User: I'm studying an antibody Fv, a heavy and a light chain, modelled on a bacterial acetyltransferase. Here are the sequences, with residues numbered sequentially along each chain.
Target, acetyltransferase protein: MNANVITADIRYTDWLISHDPHVPAHWVKRCLSAGEYIITLTDAEPAGFLRYSWFWGVIPYMDMIWVIPQYRRRGIGGLLFQRWETAMREQQATQLMTSSVADEKEPQQFHRSNGFREAGAISFGKFQPQSEVFLIKDL
Starting design, heavy and light chains: VH: EVQLLESGGGLVQPGGSLRLSCAASGFTFSSYIMSWVRQAPGKGLEWVSAINDDGSYTYYADSVKGRFTISRDNSKNTLYLQMNSLRAEDTAVYYCARDLYNKNTNDELWGRGTLVTVSS VL: QSVLTQPPSVSAAPGQKVTISCSGSSSYFLMLEISWYQQLPGTAPKLLIYDNNKRASGIPDRFSGSKSGTSATLGITGLQTGDEADYYCGTSDGYSDSDVFGGGTKLTVL

The two are predicted to dock like this:
Amino acid sequence: MNANVITADIRYTDWLISHDPHVPAHWVKRCLSAGEYIITLTDAEPAGFLRYSWFWGVIPYMDMIWVIPQYRRRGIGGLLFQRWETAMREQQATQLMTSSVADEKEPQQFHRSNGFREAGAISFGKFQPQSEVFLIKDL
Amino acid sequence: EVQLLESGGGLVQPGGSLRLSCAASGFTFSSYIMSWVRQAPGKGLEWVSAINDDGSYTYYADSVKGRFTISRDNSKNTLYLQMNSLRAEDTAVYYCARDLYNKNTNDELWGRGTLVTVSS
Amino acid sequence: QSVLTQPPSVSAAPGQKVTISCSGSSSYFLMLEISWYQQLPGTAPKLLIYDNNKRASGIPDRFSGSKSGTSATLGITGLQTGDEADYYCGTSDGYSDSDVFGGGTKLTVL
Repeated sequence: MNANVITADIRYTDWLISHDPHVPAHWVKRCLSAGEYIITLTDAEPAGFLRYSWFWGVIPYMDMIWVIPQYRRRGIGGLLFQRWETAMREQQATQLMTSSVADEKEPQQFHRSNGFREAGAISFGKFQPQSEVFLIKDL
Repeated sequence: EVQLLESGGGLVQPGGSLRLSCAASGFTFSSYIMSWVRQAPGKGLEWVSAINDDGSYTYYADSVKGRFTISRDNSKNTLYLQMNSLRAEDTAVYYCARDLYNKNTNDELWGRGTLVTVSS
Repeated sequence: QSVLTQPPSVSAAPGQKVTISCSGSSSYFLMLEISWYQQLPGTAPKLLIYDNNKRASGIPDRFSGSKSGTSATLGITGLQTGDEADYYCGTSDGYSDSDVFGGGTKLTVL
């Protein structure tokens, strides 16, 4: 199985809309136009994605990372993260950021295994009843 | 005939060790992700560990991390679970399972299980 | 405690339809692909449904699966006494690459 990691372009719009349901289609398109989706191709088929943004315009923020079930337990999640970290270092980033809901232990454990540490929590009140835990990794 | 057969269960004292084996036959073992799933008497299913096809990636439930080690020998078509520092809560039937997601199959195959009892 | 919540038991008469629910408490449940397993007394689990709504090989079409929002459902029509079993929902967690099971539902056919 050959895994290749690329910055996604417009060819992957429909696949990303169907596999990244937490954002509306217009936001998927916006992220694509900004080069803010990284995807893994396995045997020329999309297997996973990482969507990111720039917190305050300067801190790369991992918004979402996901591997579809058919390709799990093959190191693809780690590969996506490692390639993103490398790309952000090449863009002179000195810190990475991500977050997860306080009650979601598995995302937090994944982030810690990739070198993130907790940096605080934010309560969004009505918008999200559970606190959001923010994590950072110094590069 | 496609089969998974677990062995190596038994009675062990807390703090002891056991090694479980799972013999695979009737399919290309080296092409599959394999898992261990356990079930305490009268309780539900609990995933324990998984290993990818060539053994380069291993995964563990938090409850067993640092105490259990999954491995495989593809030349012998055998999956292993080394269980150290056993506790009473590790008492369960341990099932060997073949992962559902393979390009040529949509079946998840389970063995019959082997009982591990941790008691003083 | 399980991320996936199931009722502890359900019952229905032979020939009837029953549904068994599986629910998550978080928005990432939307990303999860839900599987369903049957465990007859004294036997290993057997896969019924995968990818929310696809039947495993050899499973009759009176078993069905669906997922909407934070809930997934196993449907069984034409209930038979041989359907009396424990039923589990499960998923592969994309963050930890672990499998997660619900607590199980005992189906009684009366």
How does it sit?

Reply: The heavy chain covers an arginine-rich loop of the target. In CDR-H2, heavy D53 forms a salt bridge with target R74, and in CDR-H3, heavy D99 pairs with target R73. The light chain reaches across to a more nonpolar surface. Its CDR-L1 residues M31 and L32 rest on target W66, while Y95 in CDR-L3 lies against target I65, W66, E106, P107 and F110. Light D99 adds another salt bridge to target R73. All of this, the poses and the effects of mutations alike, is computed rather than measured, and may be wrong.

User: Take a first step in CDR-L1: light L30T with light L32I. What do the leucines touch, and how does the pair fare?

Reply: Light L30 sits against target P21, and light L32 against target W66. The pair comes out behind in the prediction, so the starting design remains the incumbent. Neither new side chain is placed with confidence, so the contacts don't explain the loss or divide it between the two mutations.

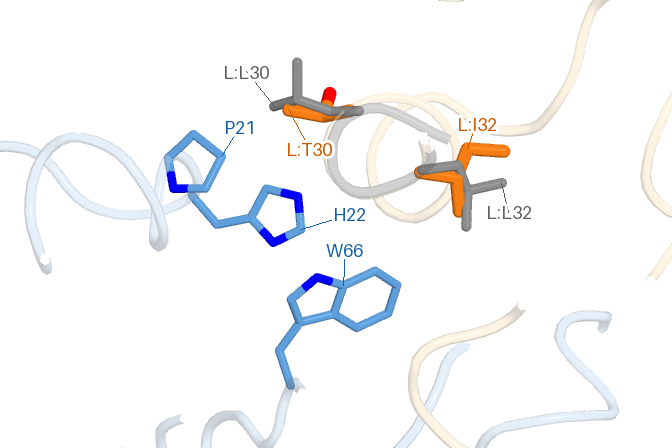
Light L30T and L32I, with the old side chains gray, the new ones orange and target P21, H22 and W66 blue. In every panel, a dashed line is a polar contact in that particular model; the description keeps to bonds found in a majority of the models.

User: Next, light Y95S in CDR-L3. That trades a large aromatic ring for a very small side chain, doesn't it?

Reply: It does, and the tyrosine touches five target residues: I65, W66, E106, P107 and F110. Even so, the mutation comes out ahead in the prediction and becomes the incumbent. Light S95 keeps only F110, but heavy D62 gains a salt bridge with target R112 and heavy Y59 an H-bond to the backbone of target G75. Perhaps the smaller residue lets the two chains settle better together.

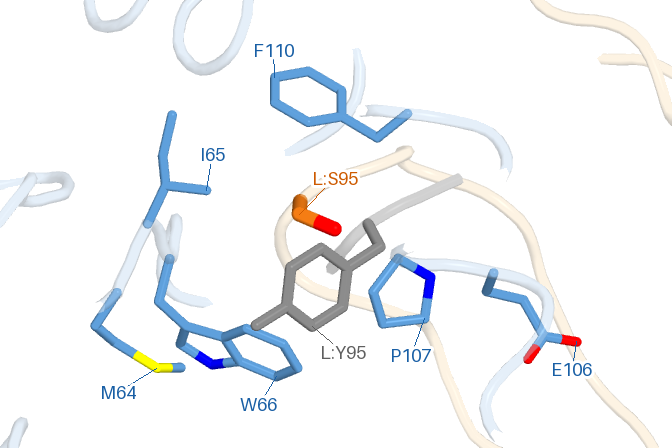
Light Y95S beside target M64, I65, W66, E106, P107 and F110.

User: From there, what about light L32M plus light S92W?

Reply: Light L32 lies on target W66. Light S92, in CDR-L3, contacts target R72 and H-bonds to it through both backbone and side chain. Together the mutations are predicted to be advantageous, and the double mutant is the new incumbent. Light W92 now spreads over target V67, I68, P69 and R72, while light M32 only grazes W66. Heavy D99 also switches its salt bridge from target R73 to R72. A broad aromatic side chain plausibly suits this largely nonpolar strip, though this step cannot separate the two mutations.

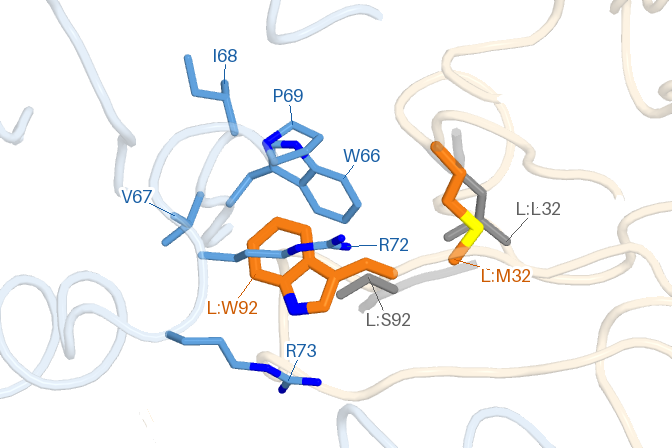
Light S92W and L32M, with target W66, V67, I68, P69, R72 and R73.

User: Suppose light W92 goes back to serine, W92S, alongside light N53S in CDR-L2?

Reply: Light N53 has no lasting contact with the target, whereas light W92 covers the strip just described. This step comes out far behind in the prediction, and the incumbent stays. Light S92 recovers its H-bonds to target R72 but gives up V67, I68 and P69, and light D97 loses a salt bridge with target R73. The lost nonpolar contact is a likely reason, given that residue 53 touches nothing before or after.

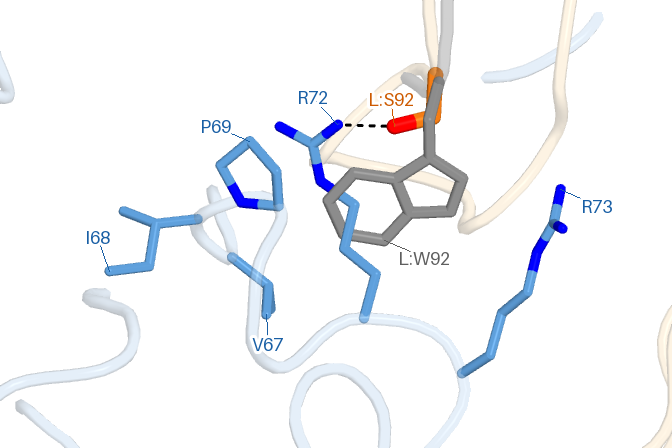
Light W92S against target V67, I68, P69, R72 and R73.

User: Now the heavy chain: D53E in CDR-H2. The charge is the same and the side chain slightly longer.

Reply: In the incumbent, heavy D53 has drifted to the edge of target R74 and makes only slight contact. The mutation comes out ahead in the prediction, so heavy E53 is carried forward. It forms a salt bridge with R74, and the likely reason is reach: the extra length brings the negative charge to the arginine.

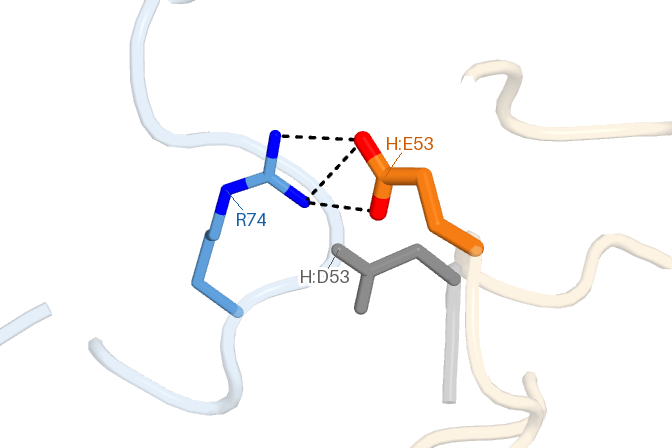
Heavy D53E and target R74.

User: Try light M31Y in CDR-L1 with light D99E in CDR-L3.

Reply: Light M31 nestles among target P21, H22, F49, M64 and W66, and light D99 holds a salt bridge with target R73. The pair is predicted to be badly damaging, and the incumbent stands. Yet light E99 keeps that salt bridge, and light Y31 gains an H-bond to target D20 and contact with H19, losing only F49. Heavy N52 also loses its H-bond to the backbone of R73. These changes don't clearly account for so large a drop.

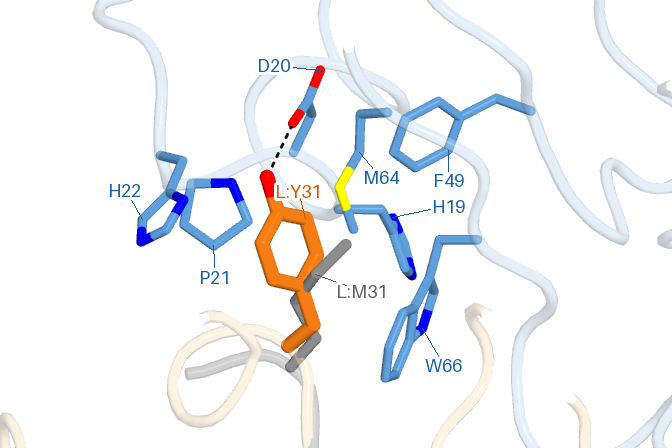
Light M31Y among target H19, D20, P21, H22, F49, M64 and W66.

User: What does light G94S do? Glycine has no side chain to lose.

Reply: Light G94, in CDR-L3, contributes through its backbone, which H-bonds to the backbone of target V67. Adding the serine comes out far behind in the prediction, leaving the incumbent in place. The new side chain touches target W66 and H-bonds to the backbone of V67, but the backbone-to-backbone link is gone. There may simply be little room for a side chain here.

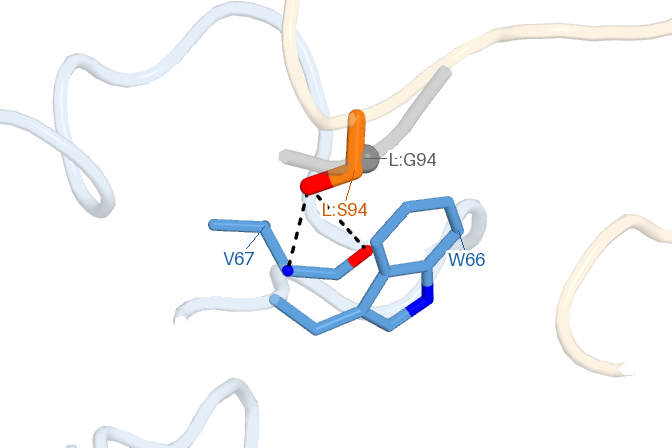
Light G94S with target W66 and V67.

User: And light Y28W together with light D97N?

Reply: Light Y28, in CDR-L1, touches target M64, W66, E104 and P107. Light D97, in CDR-L3, H-bonds to target R73 and forms a salt bridge with it. Changing both is predicted to be severely damaging, so neither is kept. The model is unsure where either new side chain sits. Asparagine has no charge to offer R73, which may contribute, but the tryptophan's share is unknown.

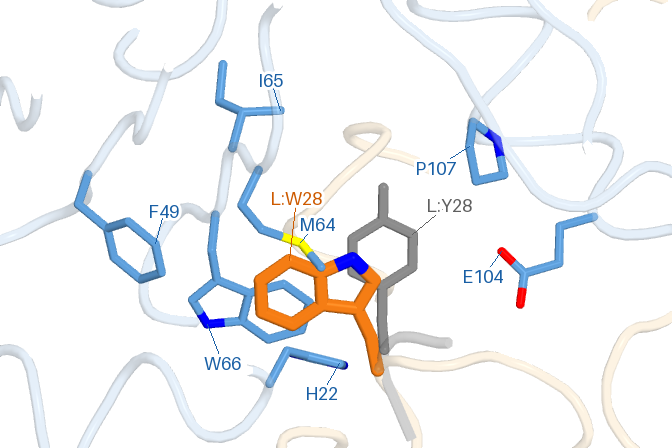
Light Y28W near target H22, F49, M64, I65, W66, E104 and P107.

User: Let's stay at light Y28, with Y28P plus light S26E.

Reply: Light S26 just brushes target E104, and the tyrosine's contacts are as before. In the prediction this step falls far behind the incumbent, which is retained. Light P28 merely skims W66, light E26 finds no stable partner, and light S27 loses its H-bonds to E104. A second negative charge near E104 could be unfavorable, and the proline gives up most of the tyrosine's contact.

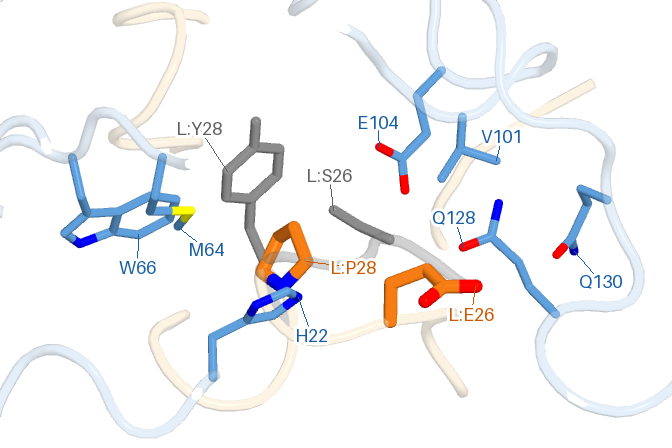
Light Y28P and S26E, with target H22, M64, W66, V101, E104, Q128 and Q130.

User: Does it help to keep Y28P but use light S26G, removing that charge?

Reply: The starting contacts are the same: S26 at the edge of E104, Y28 across M64, W66, E104 and P107. The prediction again puts the pair far behind, and the incumbent holds. Light P28 now touches only target H22, and light G26 lightly meets F127 and Q128. With no added charge this time, the lost tyrosine contacts look the likelier problem, although residue 26 changes in both steps.

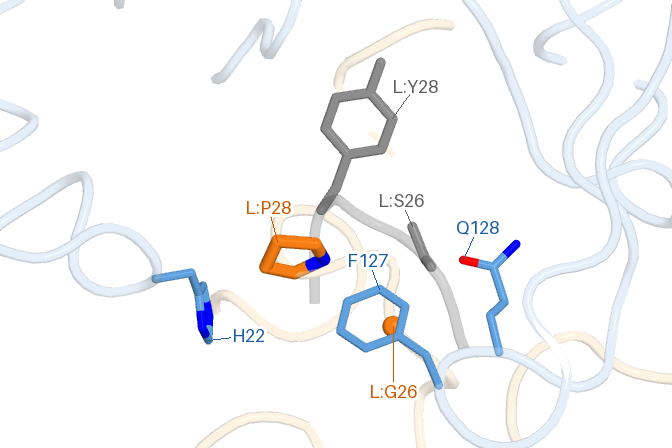
Light Y28P and S26G, the old binder laid onto the new pose, with target H22, F127 and Q128.

User: What about light M32V alone?

Reply: Light M32 has only a glancing contact with target W66. Still, the mutation is predicted to be highly damaging, and methionine stays in the incumbent. The valine's position is uncertain, so the contacts offer no explanation. What the step does show is that, in the prediction, this residue matters more than its slight contact suggests.

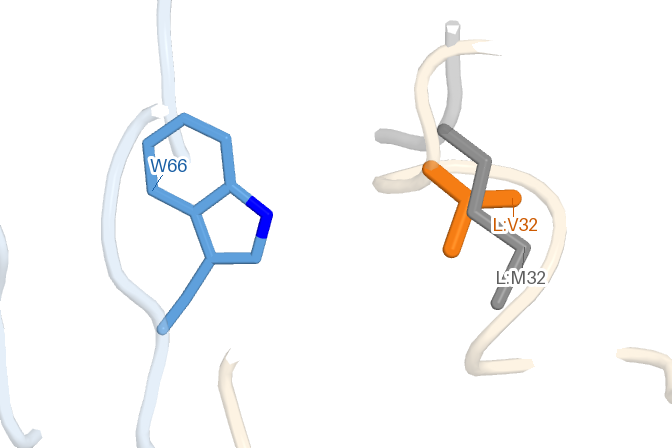
Light M32V beside target W66.

User: Back to residue 28, this time light Y28N with light L30P?

Reply: Light Y28 has its four target contacts, while light L30 lies only at the margin of P21 and H22. The pair is predicted to be tolerated: it comes out level, so the incumbent is unchanged. Light N28 H-bonds to target H22 and keeps contact with W66, while light P30 touches nothing consistently. Asparagine's polar group may partly compensate for the lost ring. Light S27 loses its H-bonds to E104 here too, so that loss alone need not be ruinous.

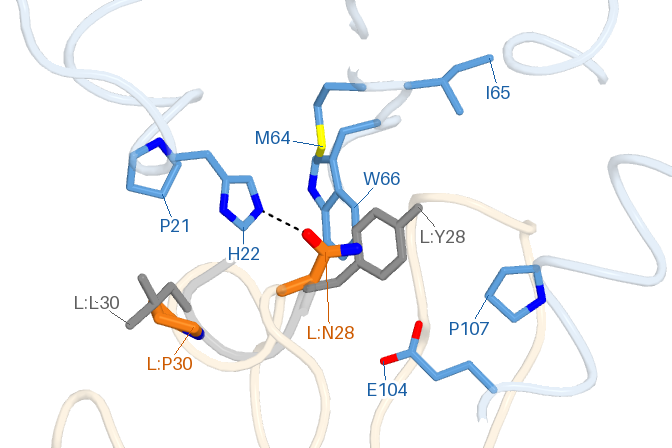
Light Y28N and L30P, with target P21, H22, M64, I65, W66, E104 and P107.

User: Target R72 is positive, so how does light W92D do, paired with light S98N?

Reply: Light W92 covers V67, I68, P69 and R72, and light S98 sits against target E106. Despite the matching charge, the step comes out far behind in the prediction and is dropped. Light D92 does form a salt bridge with R72, but it leaves V67, I68 and P69 uncovered, which probably costs more than the charge returns. Light N98 still touches E106.

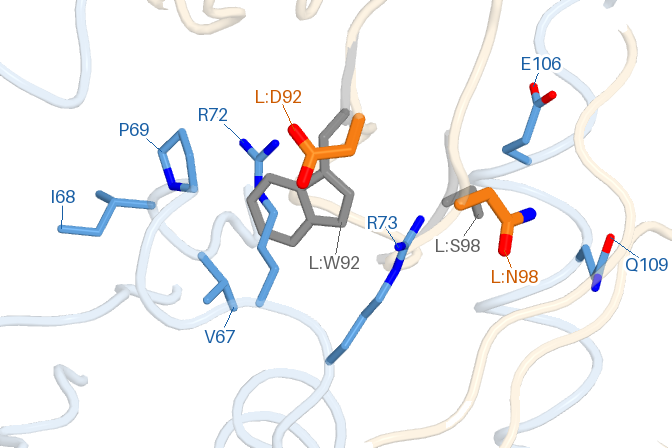
Light W92D and S98N, with target V67, I68, P69, R72, R73, E106 and Q109.

User: Is there room at light S95 for threonine, S95T?

Reply: Light S95 rests on target W66 in the incumbent. The mutation is predicted to be tolerated, neither ahead nor behind, so serine stays. Light T95 H-bonds to the backbone of target I65 and touches I65, P107 and F110. Both residues are small and polar, which may be why the swap matters so little.

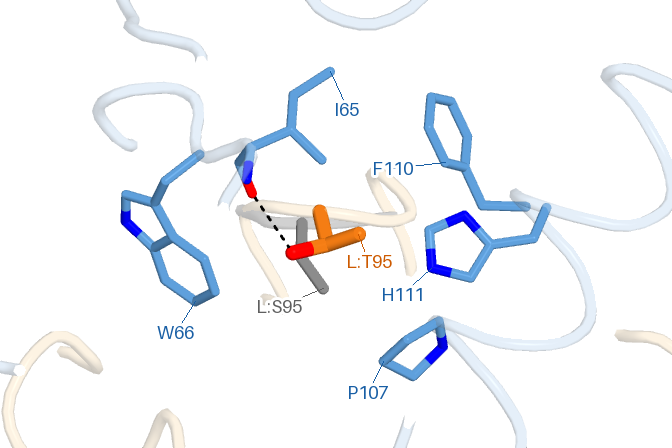
Light S95T near target I65, W66, P107, F110 and H111.

User: And light M31Y again, now with light W92M?

Reply: Light M31 still sits among P21, H22, F49, M64 and W66, and W92 over its strip. The combination comes out behind in the prediction, so the incumbent survives. Light Y31 H-bonds to target D20 but again loses F49. Light M92 contacts only R72 and R73, leaving the nonpolar part of the strip bare, a plausible reason for at least some of the loss.

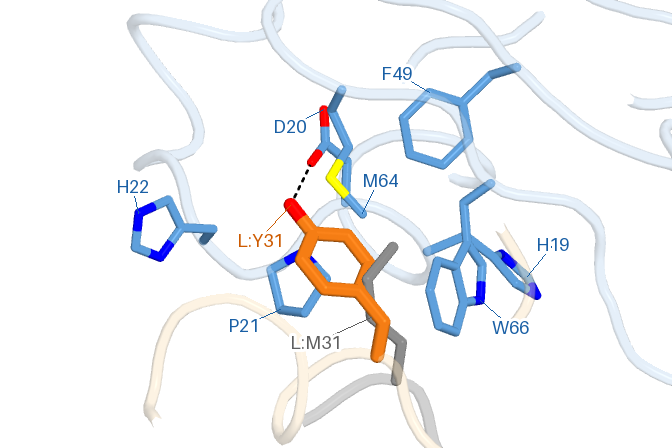
Light M31Y with target H19, D20, P21, H22, F49, M64 and W66.

User: Which design stands at the end?

Reply: The one carrying heavy D53E and light L32M, S92W and Y95S. It comes out far ahead of the starting design in the prediction.
Final design, heavy and light chains: VH: EVQLLESGGGLVQPGGSLRLSCAASGFTFSSYIMSWVRQAPGKGLEWVSAINEDGSYTYYADSVKGRFTISRDNSKNTLYLQMNSLRAEDTAVYYCARDLYNKNTNDELWGRGTLVTVSS VL: QSVLTQPPSVSAAPGQKVTISCSGSSSYFLMMEISWYQQLPGTAPKLLIYDNNKRASGIPDRFSGSKSGTSATLGITGLQTGDEADYYCGTWDGSSDSDVFGGGTKLTVL

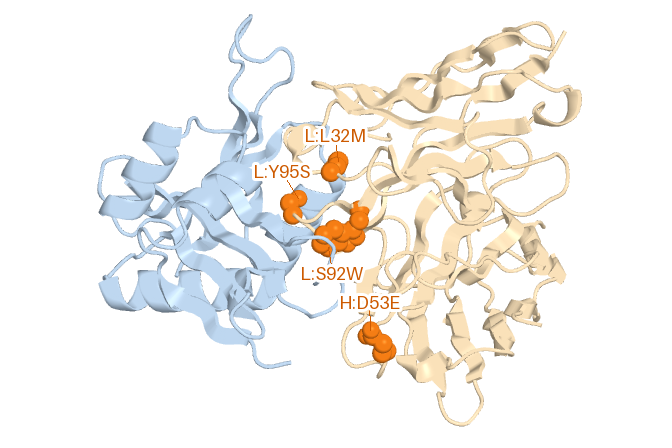
The whole final complex, target pale blue and binder pale orange, with the side chains that differ from the start as orange spheres.

User: So what does this target want from a binder?

Reply: The predictions favor negative charge facing the arginine loop, R72 to R74. Heavy E53 is the clearest case, since it was changed alone; heavy D99 and light D97 and D99 also pair with these arginines. Keeping light D97 charged looks prudent, though its one replacement came with another mutation.

Light residue 92 favors a broad aromatic side chain over V67, I68, P69 and R72. Serine, aspartate and methionine all fall behind there, each alongside a second mutation. Next to it, light 94 favors glycine, and light 95 a small residue, serine or threonine, over tyrosine.

In CDR-L1, methionine is favored over valine at light 32. Methionine also looks safer than tyrosine at light 31, and tyrosine than proline at light 28, where asparagine may do, but those comparisons all involve paired mutations. Above all, avoid trading nonpolar coverage for a single new polar contact: at light 92, even a salt bridge doesn't make up for it in the prediction.